# Editing a nanobody against Moraxella LprI domain protein

The target is the lysozyme inhibitor LprI N-terminal domain-containing protein from Moraxella.

Target sequence: MIKLLQKSALIIALSLPFMAYANSAASLTAHEEAAVDFCSFATEGVMRIAAARQVGIDKAKLVGELNQSMGAMRSQMAAATADTLDQYWKDATERLYQEPIYDSEPDKQAFVMAVGESSFNHCLEQTLAAPKA

Starting nanobody, numbered sequentially rather than by an antibody scheme: EVQLQASGGGLVQAGGSLRLSCAASGSFIILYDMAWYRQSPGKERELVAKSFPDDKTYADSVKGRFTISNDAAKNTVDLQMNSLKPEDTAVYYCNANRRKYRGIRLRELDVWGQGTQVTVSS

Folding the sequences together gives this model.
């Protein structure tokens, strides 16, 4: 599931192409491009967790799948990055599994999209605020 | 990675009905714009129906006859096809698409299932 990213320039230490940072960026630093790439990937995981909650996947089953995915991914990225993602998704799981499961399909989807927007913005703020080379 | 499996095609008389089903695995349909496309011999692939759960779009040629429906719990997207006509004969494809959204930057995804043949005899 999370292994989707192994098919392209997923190795964070090796590729830092800038994706759209919002819709208007003229030029961005390598640090900003890396932040967008990281936060996009982290947010995809958070949205998958929100979706799993909304469709009723048992929390223990989801955690087991996350652990398997992290095990497979650790050889593909820096250890510090893997640890950050693991903690980020584990924390998201705790929060998102306390939310109600909405009754209608549109409400489930709206919830997942709102979670994605909030997660991406928060991740970007935290990542860009950190003093890094 | 999301994988899509389409089923339910077959041979049917004009005026008949068929229900196509697209089963998703490896991901959840509520993360994507789900769609059905079709391709008739010698023609380009065309959109038949598109569903984001609160917004559905149909090709003019199928409005009122076809209904797309999502089931997040079953992780399926169905296409109910009524009042079938010979011109509905085609290979039908399920599609999962995710585009960039304002305020979020997600990887774009465009995934296709294997086609299922629908043949409508006159």

Every structure and change in binding described here is a prediction, not a measurement.

## G to M at position 26, L to M at position 31

Do these two CDR1 edits favour or disfavour binding?

They are predicted to do neither, so the starting design remains the current lead. Binder M26 keeps the backbone hydrogen bond to target R48, and M31 rests against target M47, R48 and A51 as leucine does. The pose shifts, and binder F52 and D54 lose their contacts.

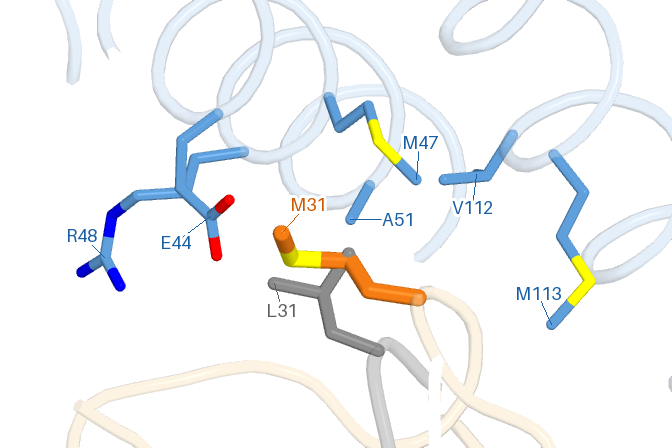
L to M at position 31 near target M47, R48 and A51, with the old side chain gray, the new one orange and target residues blue. The close-ups each come from a single predicted structure, whose polar contacts are dashed; the text follows the consensus of the predictions, so the two can differ.

## R to G at position 98, Y to N at position 101

Is this CDR3 pair likely to harm binding?

Yes, it is predicted to be harmful, and it is dropped. Glycine removes binder R98's salt bridge with target E44, while asparagine only grazes target M113, where tyrosine packs. Either loss could matter, as could the CDR1 and CDR2 contacts that disappear as the pose shifts.

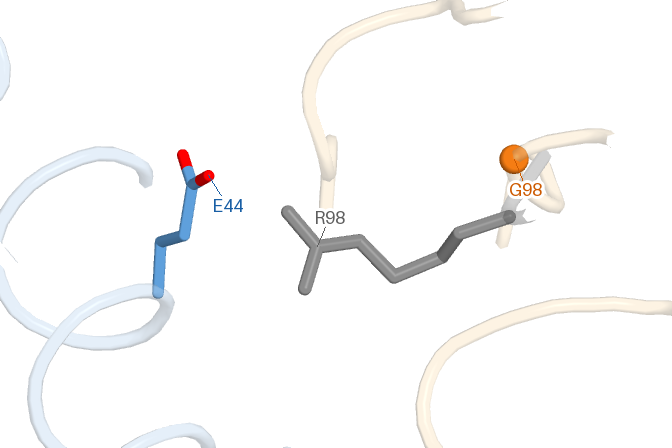
R to G at position 98 beside target E44.

## R to G at position 102, R to K at position 105

Which way does replacing these arginines shift affinity?

Sharply downward, by prediction, so the current lead stands. In the lead, binder R105 lies against target V36 and F120 and makes a backbone hydrogen bond to S40, whereas binder R102 hardly reaches target E117. The variant has no reliable pose, so neither edit can be singled out.

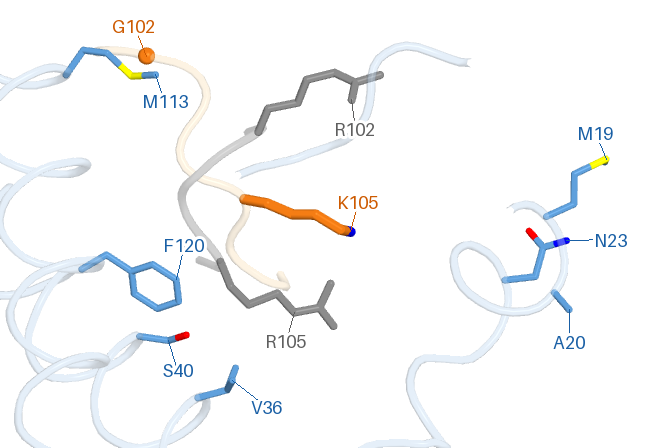
R to K at position 105 and R to G at position 102, with target V36, S40 and F120.

## P to Y at position 53, L to G at position 106

Are these edits a help, a hindrance or neither?

A large predicted hindrance, and both are discarded. Binder P53 sits lightly by target P106 and Q109, and binder L106 covers target T43 and M47. No dependable pose emerges for the variant. Losing leucine's hydrophobic contact or proline's stiffening of CDR2 could be responsible.

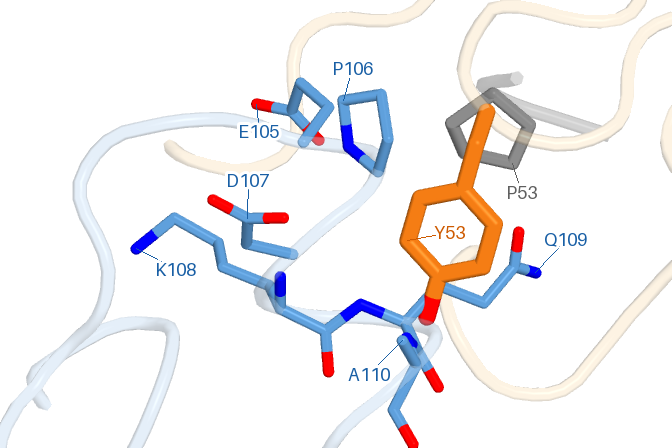
P to Y at position 53, laid onto the earlier pose near target E105, P106 and Q109.

## Y to H at position 101, R to D at position 105

Is binding up, down or flat after these edits?

Predicted binding is about flat, and the current lead stays. The nanobody adopts a different pose: its residue 101 moves from target M113 to S40 and F41, and its residue 105 leaves target V36, S40 and F120 to brush Q76. The tie therefore says little about how these side chains suit the original arrangement.

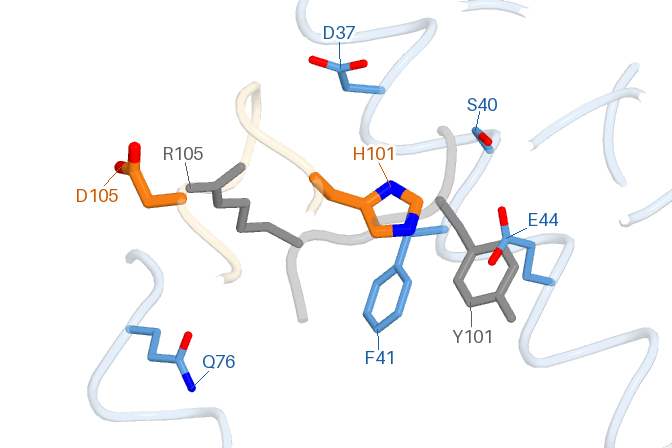
Y to H at position 101 and R to D at position 105 near target S40, F41 and Q76, with the old binder laid onto the new pose.

## D to P at position 54, I to V at position 104

Does this pair favour or disfavour binding?

It strongly disfavours predicted binding and is set aside. In the current lead, D54 meets target P106, and binder I104 fits against target G116, E117 and F120. The variant cannot be placed with confidence. Valine may be too short, or proline may distort CDR2.

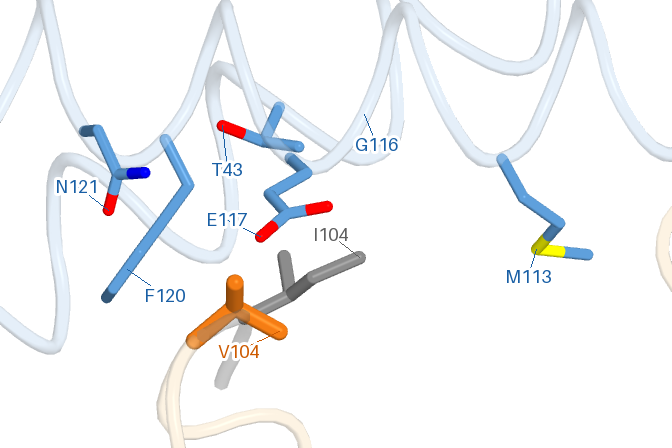
I to V at position 104, laid onto the earlier pose near target G116, E117 and F120.

## G to E at position 26, I to T at position 30

Are these CDR1 edits likely to be harmful?

Yes, the predicted harm is large, and neither is kept. Before editing, binder G26 and I30 form backbone hydrogen bonds to target R48 and Q109 respectively, and I30 also touches target A51. Afterwards there is no trustworthy pose. Polar threonine may suit that alanine poorly, or glutamate may disturb the loop.

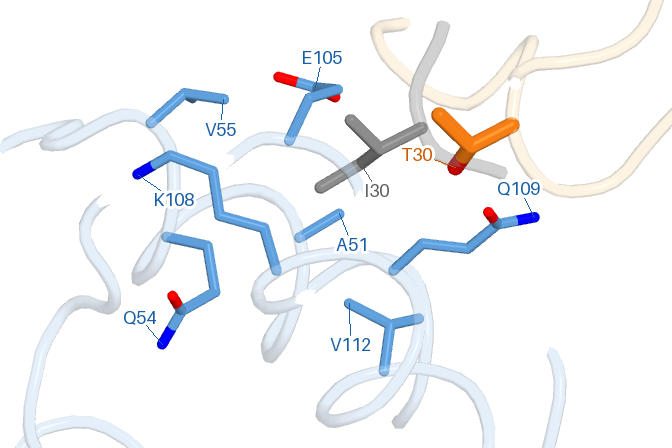
I to T at position 30 near target A51, V55 and Q109.

## S to D at position 27, F to L at position 28

In which direction do these edits move affinity?

Upward, by prediction, and this variant becomes the current lead. Binder S27 scarcely reaches target R48, but negatively charged D27 forms a salt bridge with it. Binder L28 covers the same hydrophobic patch as phenylalanine: target A51, A52, V55 and I57.

The salt bridge is a plausible cause, though it is not tested alone. The pose also shifts, bringing binder Y101 onto target M47 while some CDR2 contacts lapse.

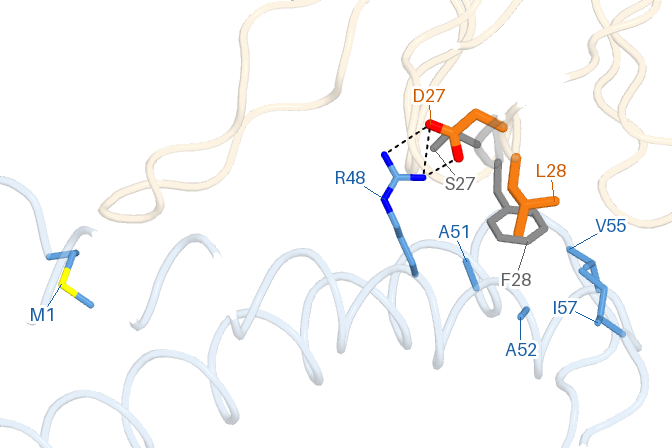
S to D at position 27 and F to L at position 28, with target R48, A51, A52, V55 and I57.

## P to F at position 53, R to L at position 99

Do these hydrophobic replacements help or hinder?

They hinder predicted binding, so the current lead holds. Binder P53 and R99 both lie loosely near target Q109. The variant docks differently, with F53 against target R48, A52, I57, L62 and E65, and binder L99 making only glancing contact. The new packing apparently does not make up for leaving the old pose.

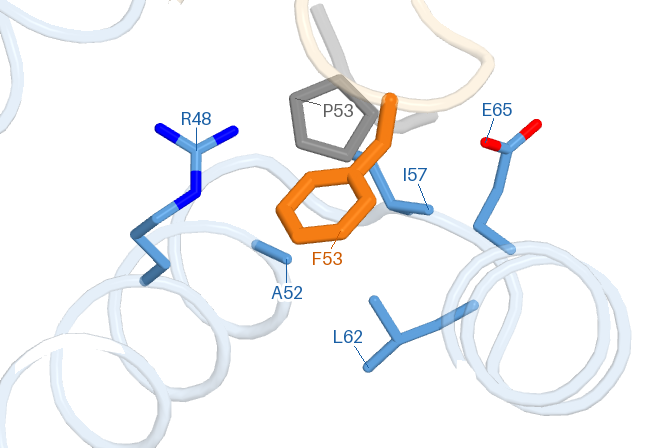
P to F at position 53 near target R48, I57 and L62, with the old binder laid onto the new pose.

## L to S at position 28, I to L at position 104

Does binding go up, go down or stay flat?

It goes far down in the prediction, and the pair is dropped. Binder S28 keeps only a trace of contact with target A51, giving up A52, V55 and I57. Binder L104 retains target S40 and F120 and adds T43. This suggests that small, polar serine cannot cover the hydrophobic patch, although the edits are not separated.

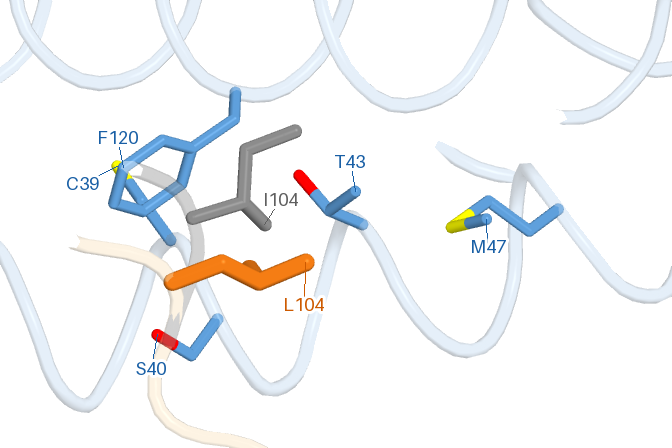
I to L at position 104 near target S40, T43 and F120, with the old binder laid onto the new pose.

## D to M at position 27, R to D at position 102

Do these charge changes favour or disfavour binding?

They are predicted to disfavour it heavily, and the current lead stays. Methionine cannot reproduce binder D27's salt bridge with target R48, while binder R102 has no steady contact to lose. The missing bridge is a reasonable suspect, but without a reliable pose the charge reversal cannot be cleared.

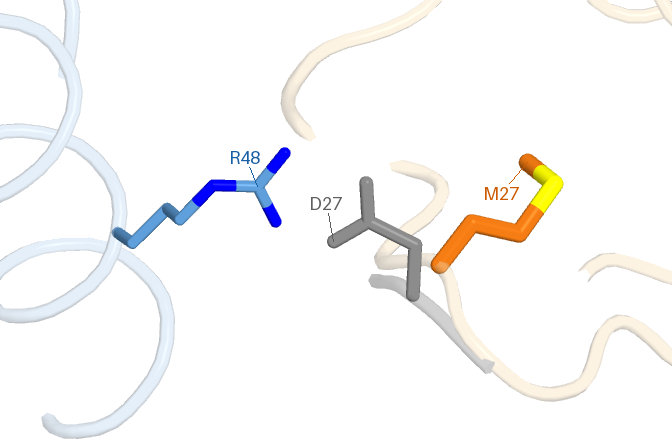
D to M at position 27, laid onto the earlier pose beside target R48.

## F to V at position 52, R to D at position 105

Is this pair likely to harm binding?

Yes, modelled binding worsens, and neither edit is kept. Binder residue 52 only skims target Q109 either way. In the current lead, R105 forms salt bridges with target E33 and D37 and also contacts V36 and S40. Aspartate loses all of these, probably because the acidic patch repels it.

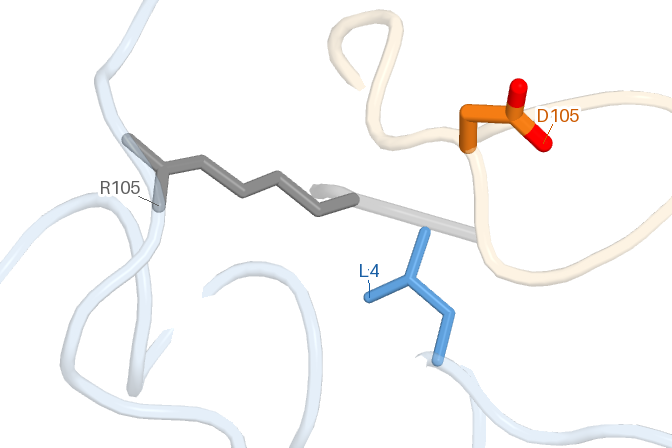
R to D at position 105 with target L4, the old binder laid onto the new pose.

## Y to I at position 101, R to Q at position 102

Which way do these neighbouring edits shift affinity?

Predicted affinity rises, making this variant the current lead. Binder I101 keeps tyrosine's contacts with target M47 and M113 and adds E117. Binder residue 102 has no steady partner before or after. Compact isoleucine may fit the two methionines better, though glutamine could contribute. As the pose shifts, binder P53 settles onto target P106 and binder L28 slips off target I57.

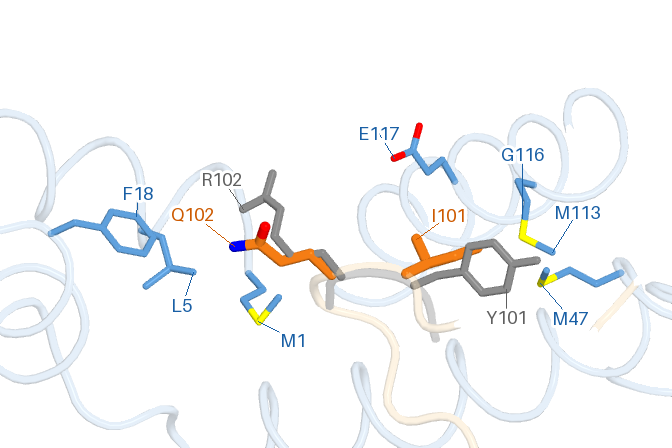
Y to I at position 101 and R to Q at position 102, with target M47, M113 and E117.

## L to F at position 28, L to F at position 106

Are two phenylalanines a help, a hindrance or neither?

A predicted help, and both join the current lead. Binder F28 extends leucine's coverage of target A51 and V55 to R48, A52 and I57. Binder F106 keeps target E44 and adds M47. The larger rings seem to fill more of the surface, although their separate shares are unknown.

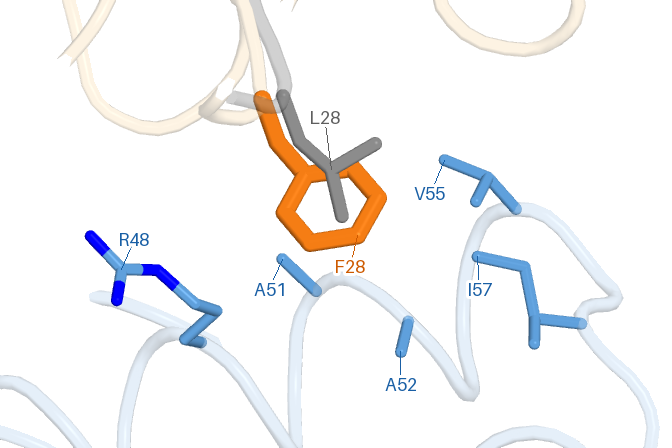
L to F at position 28 among target R48, A51, A52, V55 and I57.

## Y to F at position 32, P to Y at position 53

Up, down or flat: where does binding go?

Down, by prediction, so the current lead is unchanged. Binder residue 32 stays at the fringe of target Q109. Binder Y53 trades target E105 for A110 and M113 and gains a backbone hydrogen bond to Q109, while binder I30 loses its own bond to that residue. With gains and losses mixed, the contacts do not clearly explain the decline.

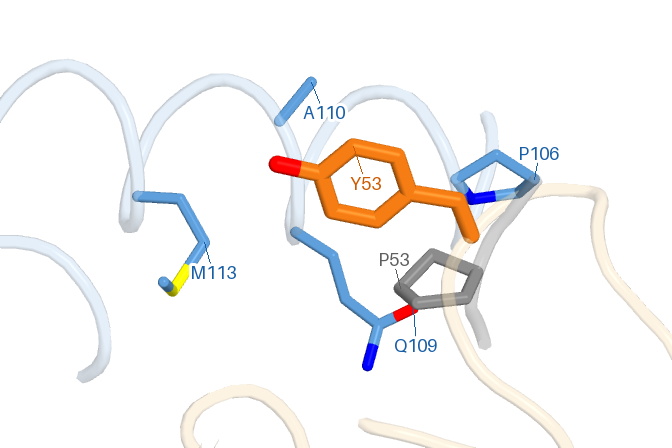
P to Y at position 53 near target P106, Q109, A110 and M113, with the old binder laid onto the new pose.

## P to L at position 53, I to Y at position 101

Does this combination favour or disfavour binding?

It greatly disfavours computed binding and is discarded. In the current lead, P53 rests on target E105, P106 and Q109, and binder I101 on target M47, M113, G116 and E117. The variant has no convincing pose. Either larger side chain might crowd its site.

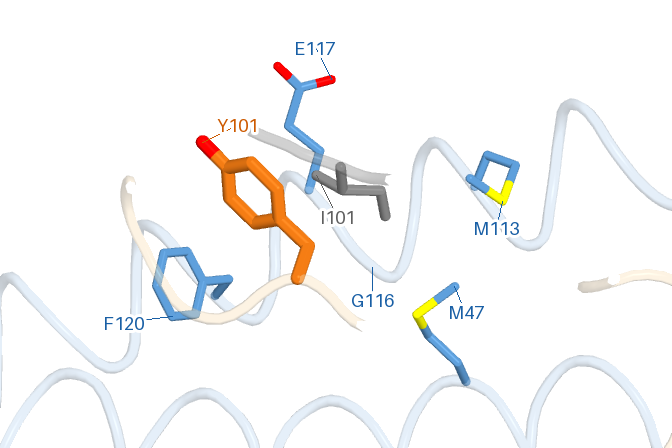
I to Y at position 101, laid onto the earlier pose near target M47, M113, G116 and E117.

## I to Y at position 101, F to L at position 106

Is restoring these starting residues likely to be harmful?

Yes, predicted binding falls steeply, and the current lead stands. Neither residue holds a steady contact in the shifted pose, so both lose target M47 and their other partners. Binder R107 also loses its packing with target F41 and its hydrogen bond to E44. Both restored residues make contacts in earlier leads, suggesting that their fit depends on their surroundings.

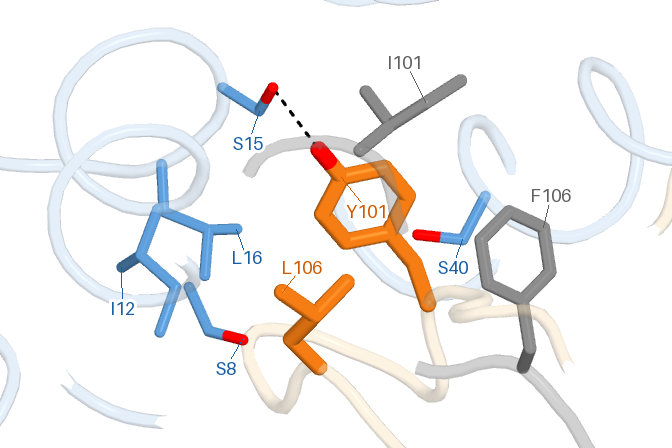
I to Y at position 101 and F to L at position 106 with target I12, L16 and S40, the old binder laid onto the new pose.

## P to F at position 53, G to R at position 103

In which direction does this pair move affinity?

Far downward, by prediction, and it is not kept. Binder P53 lies against target E105, P106 and Q109, while binder G103 just brushes target V36, S40 and F120. No reliable pose shows the new contacts, but replacing either proline or glycine could reshape a loop.

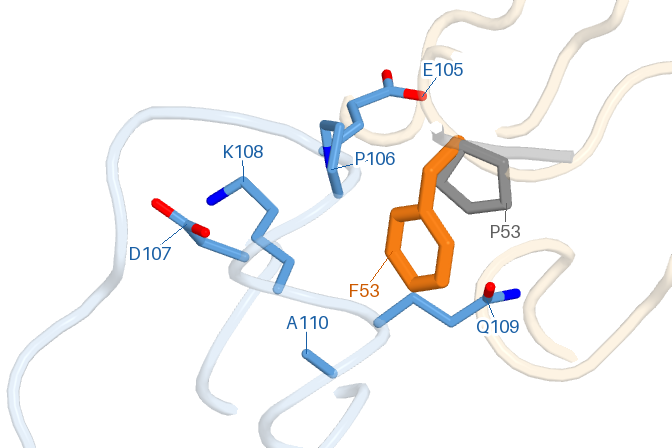
P to F at position 53, laid onto the earlier pose near target E105, P106 and Q109.

## The resulting design and the target's preferences

The best design is predicted to bind far better than the start. It carries S to D at position 27, Y to I at position 101, R to Q at position 102 and L to F at position 106, with position 28 back at phenylalanine.

Final sequence: EVQLQASGGGLVQAGGSLRLSCAASGDFIILYDMAWYRQSPGKERELVAKSFPDDKTYADSVKGRFTISNDAAKNTVDLQMNSLKPEDTAVYYCNANRRKIQGIRFRELDVWGQGTQVTVSS

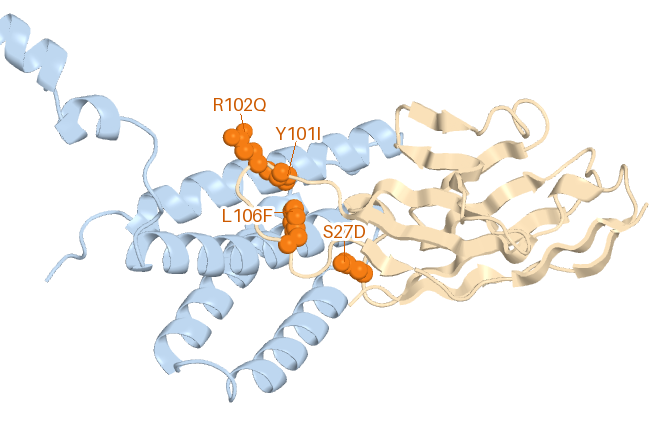
The whole final complex, with the target pale blue, the binder pale orange and side chains that differ from the start as orange spheres.

Because the edits come in pairs, preferences at single positions are inferences. In CDR1, the predictions favour acidic D27 opposite target R48 and a large hydrophobic residue at position 28 over target A51, A52, V55 and I57. Binder I30 and L31 extend that packing.

In CDR3, they favour aliphatic I101 against target M47 and M113, and aromatic F106 against target E44 and M47. They also favour keeping binder I104 by target F120 and positively charged R105 by target E33 and D37. Binder R99 and R107 add hydrogen bonds to target Q109 and E44 respectively.

In CDR2, the predictions favour keeping P53, since every variant with a bulkier residue there fares worse. They also argue against a small polar residue at binder position 28, losing the acid at 27, stripping the side chain from 106, or returning tyrosine to 101 in the final design.